Q: The target is a WYL domain-containing protein from Carnobacterium divergens: MQKQTKLGTDFEVEIKEQAKDLFYKENYPSMKLIETDKIIIKGSYQQHEEPFIANYLLRYGETILAIRPPALKKIVENRINELAKYYQNIQ

The starting design is a 77-residue minibinder: SEEEVRRARAILDAVLEEAKEQGIEGEEDVEAFREAMLDAIDRGEDLERFKERMRFFAKESPRLSRIVDSVLRRERQ

The predicted pose of the binder on its target:
């Protein structure tokens, strides 16, 4: 009988070379960096951690080349939209 | 272990009680912090990993971060 339960959501984020220093300076719990022909951050986030992983990924800015799964990409996009709306309304 | 779970819960309770006393308990980032840390306890995360998450998740709130640092400093003694 295989276990059916996973405790979190696995993710992958492909980054540009210059973003490696951001990862080594501070990384999200459970993350590791895999360097092959691409530079991939692999990790997982748990229930209720969505705001924290999204805010962490925002610090990477335009050095992110891909985010998997699509659900995580959507969470990050929603956070960006929230910030954009906030800035539209400040003085 | 059961001892680590008890210690993790005591640490979280101390942080949240201080947050309540400082009037930040109801803030969105503190509520998210609470939910994430309770889930970590429920998963049985080992105490050192629990503390690492706690420090990391508190960073978005300067006052919460100071509370966490204070509580974790006291726990080591």
């Amino acid at each position: 009988m295989q276990k059916q339960t996973k405790l979190g959501t696995d993710f992958e984020v492909e980054i540009k070379e210059q973003a490696k220093d951001l990862f080594y300076k501070e990384n999200y719990p459970s993350m590791k960096l895999i360097e092959t022909d691409k530079i991939i951050i692999k990790g997982s986030y748990q229930q209720h951690e969505e705001p924290f992983i999204a805010n962490y990924l925002l610090r990477y800015g335009e050095t992110i080349l891909a985010i998997r799964p699509p659900a995580l990409k959507k969470i990050v996009e929603n956070r960006i939209n929230e910030l954009a709306k906030y800035y539209q309304n400040i003085q | 272990s059961e001892e680590e779970v008890r210690r993790a819960r005591a640490i979280l309770d101390a942080v949240l009680e201080e947050a309540k006393e400082q009037g930040i308990e109801g803030e969105e980032d503190v509520e998210a912090f609470r939910e994430a840390m309770l889930d970590a306890i429920d998963r049985g995360e080992d105490l050192e990993r629990f503390k690492e998450r706690m420090r990391f998740f508190a960073k978005e709130s300067p006052r919460l971060s100071r509370i966490v640092d204070s509580v974790l400093r006291r726990e080591r003694q």

Where do they meet?

A: All structures and binding effects here are predictions, not measurements. The binder's helix 2 lies along the target's Q46–H48 loop. Helix 3 sets F56 against the target's E26–P29 loop and Y56, and F57 against its Y28, E49 and F52. Mutations always refer to the binder. Each variant is compared with the reference, the best design so far, and replaces it only if better.

Q: What do R53A, F57N and K59L do?

A: Predicted binding is sharply reduced, with no reliable pose. The variant gives up an aromatic ring and salt bridges to the target's E49 and E26; any of these losses could matter.

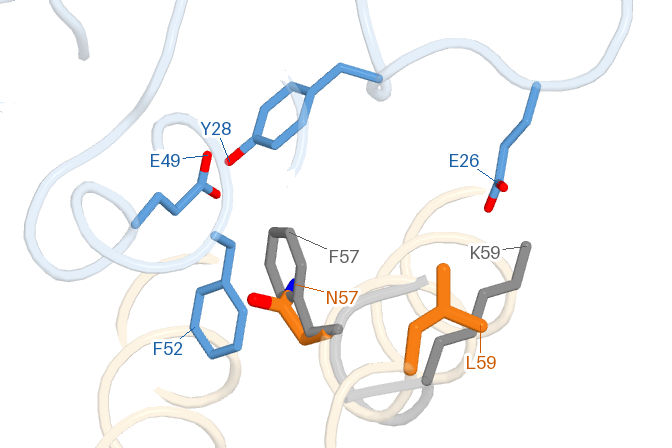
F57N and K59L overlaid on the reference pose near target E26, Y28, E49 and F52, with old side chains gray, new ones orange and target residues blue. Dashes in these pictures mark polar contacts in a single prediction; the text goes by what most predictions agree on, which may be fewer bonds.

Q: What about A36S with F57M?

A: The predicted effect is strongly negative, and placement becomes uncertain. Serine adds polarity beside the target's H48, while flexible methionine may poorly replace a flat ring among the target's aromatics.

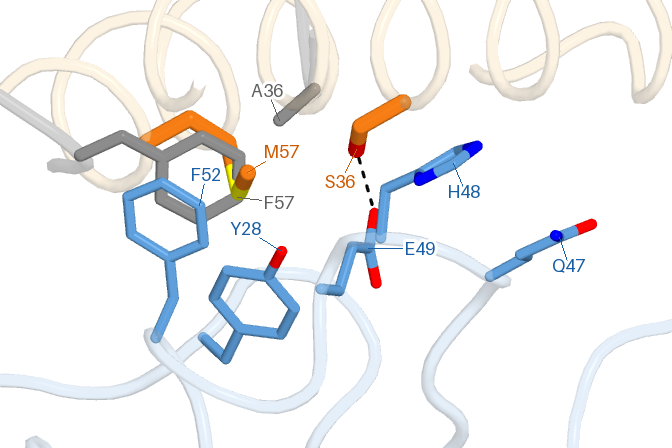
F57M and A36S near target Y28, H48, E49 and F52.

Q: F33K, R53Q and F57Y?

A: Predicted binding falls steeply, leaving no dependable pose. Glutamine cannot keep the salt bridge to target E49, and tyrosine adds a hydroxyl. F33 only grazes target F52, so lysine there might instead disturb the binder's core.

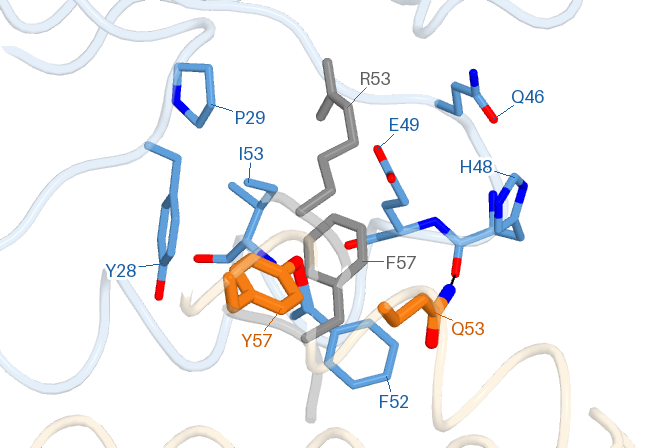
F57Y and R53Q near target Y28, P29, E49 and F52.

Q: E35R, D42E and R53K?

A: Predicted binding is improved, making this the reference. K53 keeps the salt bridge to target E49 and now also rests against it. R35 touches target H48 as glutamate did, and position 42 still lacks steady contact. The binder's E45 comes near target E49, a like charge, so the contacts only partly explain the gain.

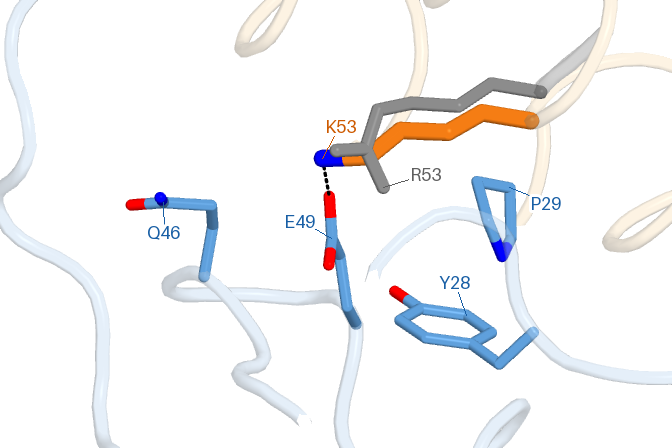
R53K near target Y28, P29, Q46 and E49.

Q: How do E52D, F57Y and K59S fare?

A: The predicted effect is strongly negative. Y57 gains hydrogen bonds to the target's Y28 and E49, but the shorter D52 hardly reaches target P29, and S59 loses the salt bridge to target E26. New hydrogen bonds need not make a better design.

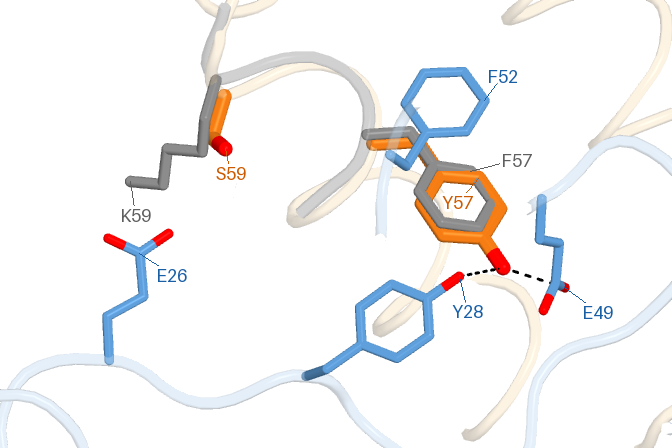
F57Y and K59S near target E26, Y28, E49 and F52.

Q: R43F with E60Q?

A: Predicted binding is reduced. F43 still meets target Q46 but loses the salt bridge that R43 makes to target E49 in the reference. That may outweigh Q60's new hydrogen bond to the backbone of target F52.

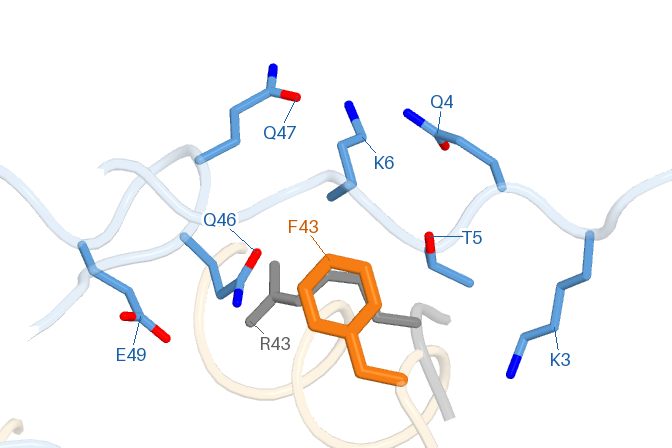
R43F near target Q46, Q47 and E49.

Q: M37A, D39S and E52R?

A: The predicted effect is positive, and all three carry forward. R52 stays against target P29 and adds hydrogen bonding to target N27, plausibly because arginine is a long-reaching donor. Position 37 has no steady target contact, and 39 still only brushes the target's Q47 and H48. Binder K59 now sits near the like-charged target R59.

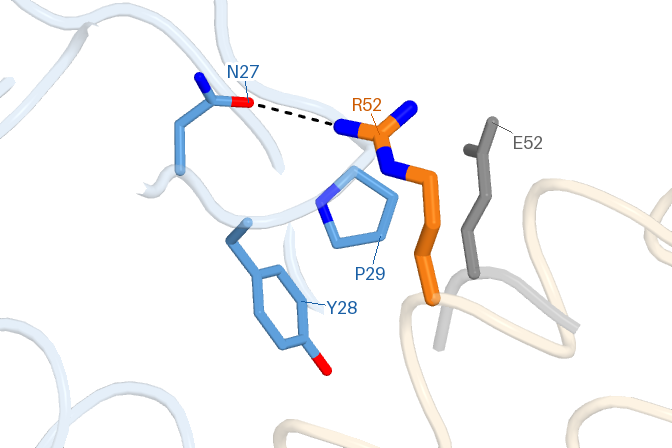
E52R near target N27, Y28 and P29.

Q: What happens with R52E and F57A?

A: Predicted binding drops heavily, with no trustworthy pose. Glutamate cannot donate to target N27, and alanine probably leaves a gap beside target F52.

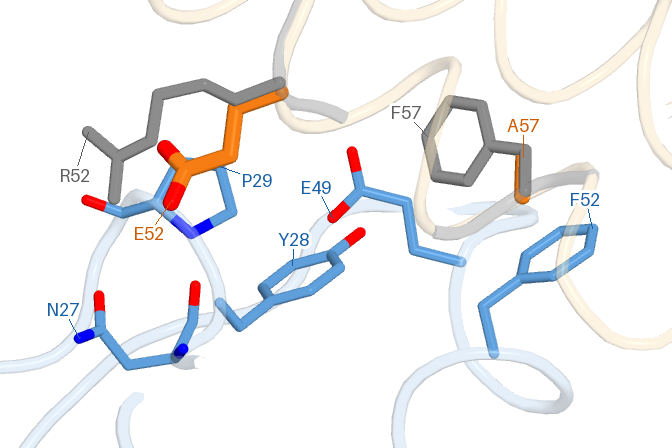
F57A and R52E overlaid on the reference pose near target N27, Y28, E49 and F52.

Q: I41V with K59E?

A: Predicted binding is improved, and this becomes the reference. K59 paired with target E26 but lay close to target R59; E59 forms a salt bridge with that arginine instead, likely turning repulsion into attraction. Binder E60 gains a hydrogen bond to target N55, while position 41 stays off the interface.

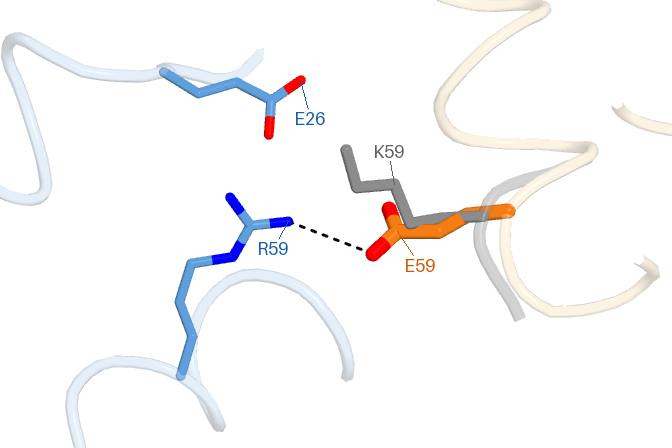
K59E near target E26 and R59.

Q: A36N and E59S?

A: The predicted effect is strongly negative, and the pose is unresolved. A36 fits against the target's H48 and F52, where asparagine may be too large or polar. Serine also forfeits the salt bridge to target R59.

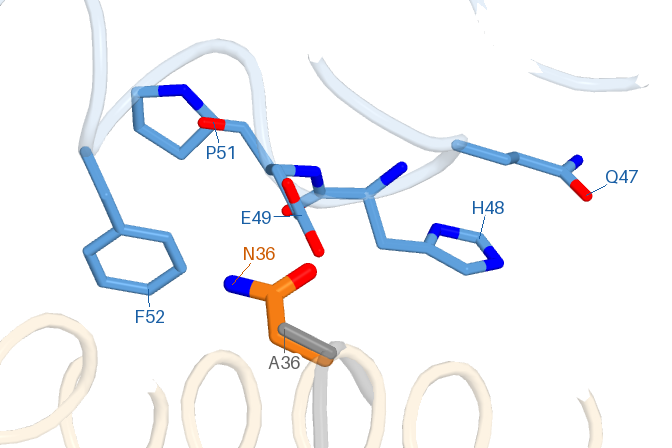
A36N overlaid on the reference pose near target H48 and F52.

Q: S1A with F33L?

A: Predicted binding is greatly reduced, without a convincing pose. Contacts do not explain it: S1 has no steady partner and F33 only skims target F52. The ring may support the binder's fold.

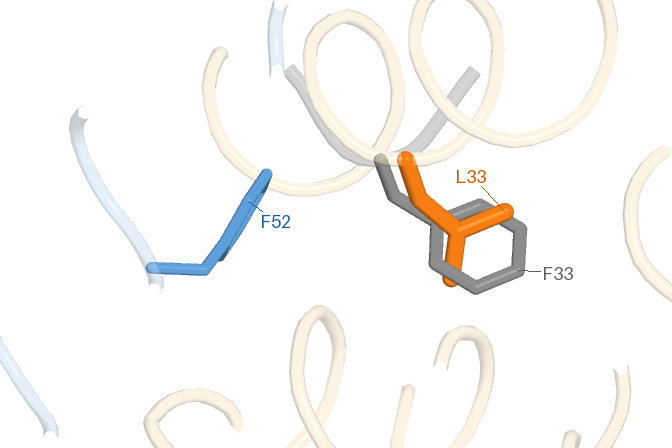
F33L overlaid on the reference pose near target F52.

Q: How about S39Q and R43S?

A: Predicted binding suffers badly, and no clear pose emerges. S39 contributes little contact, though glutamine could crowd the target's Q47 and H48. Serine at 43 cannot replace arginine's salt bridge to target E49.

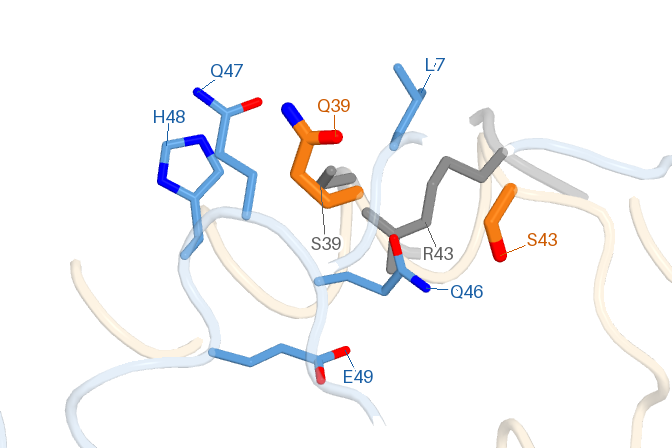
R43S and S39Q overlaid on the reference pose near target Q46, Q47, H48 and E49.

Q: R49L with K53E?

A: The predicted effect is strongly negative. E53 puts a negative charge beside target E49, probably repelling a former partner. L49 keeps contact with target P29 but not S30, and binder R52 loses its hydrogen bonds to target N27.

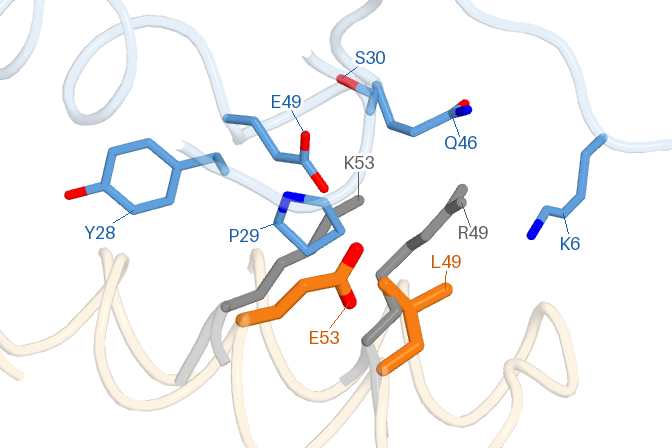
K53E and R49L near target P29, S30 and E49.

Q: A32L and E42A?

A: Predicted binding is essentially unchanged, so the reference stays. Leucine, like alanine, only brushes target F52, and A42 loses a faint contact with target K3. Both positions seem peripheral.

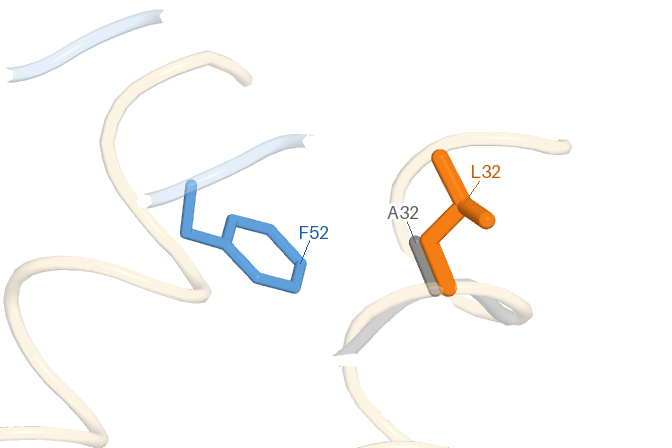
A32L near target F52.

Q: R49Q, K53M and E59R?

A: Predicted binding is reduced. M53 still rests on target P29 but cannot pair with target E49, and Q49 largely withdraws from the target's P29 and S30. Arginine at 59 bridges to target E26, yet restores the like-charge encounter with target R59.

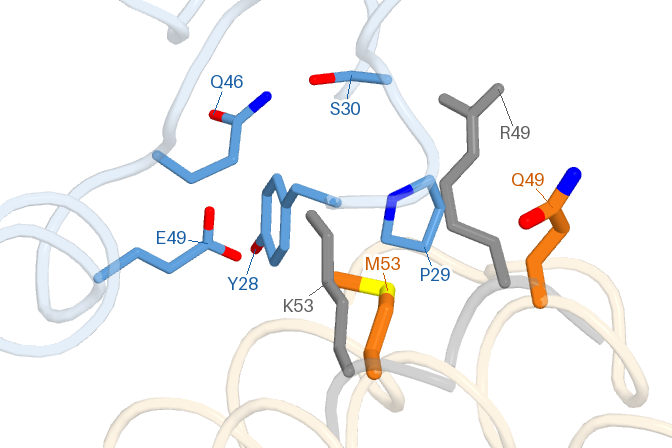
K53M and R49Q near target P29, S30 and E49.

Q: What do R43A, K53W and F56E do?

A: The predicted effect is severely negative, with no credible pose. The binder loses its positive partners for target E49, and a charged side chain replaces the ring lying across the target's E26–P29 loop and Y56.

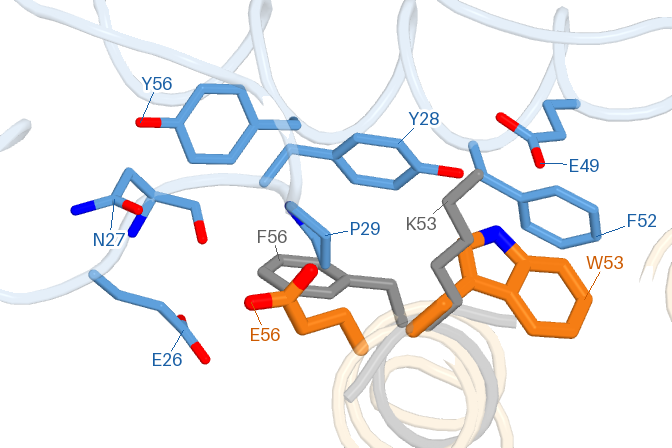
F56E and K53W overlaid on the reference pose near target E26, Y28, P29, E49 and Y56.

Q: E42D with F57L?

A: Predicted binding is much reduced. L57 keeps contact with target F52 but loses target E49, and binder R52 no longer bonds to the backbone of target N27. D42 gives up only a faint contact with target K3, so the lost ring is the likelier cause.

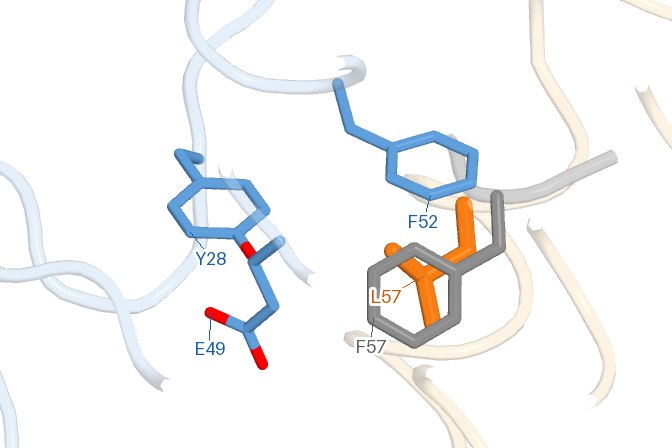
F57L near target Y28, E49 and F52.

Q: Which design is best overall?

A: The one carrying E35R, M37A, D39S, I41V, D42E, E52R, R53K and K59E. Its interface is modelled confidently, and predicted binding is greatly improved over the start: SEEEVRRARAILDAVLEEAKEQGIEGEEDVEAFRRAALSAVERGEDLERFKRKMRFFAEESPRLSRIVDSVLRRERQ

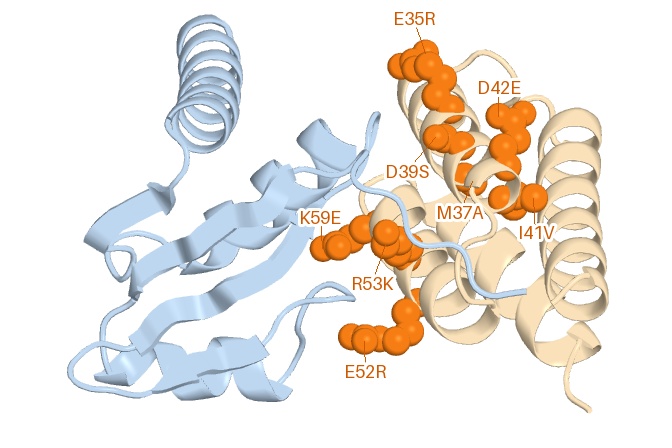
The final complex, target pale blue and binder pale orange, with side chains that differ from the start as orange spheres.

Q: What does this target want from a binder?

A: Mutations always came in groups, so individual roles are inferred. The predictions favor phenylalanine at binder positions 56 and 57, covering the target's E26–P29 loop, Y56 and F52. Every variant replacing F57 fares far worse, even with tyrosine or leucine.

Around those rings, they favor complementary polar groups: R43 and K53 paired with target E49, R52 donating to target N27, E59 paired with target R59, and E60 meeting the target's N55 and R79. The binder's long R49 lies along target P29 and S30, and its small A36 fits against target H48 and F52.

The predictions argue against losing the positive charge at 43 or 53, placing a positive charge opposite target R59, making 36 polar, or replacing F33, despite how little it touches the target.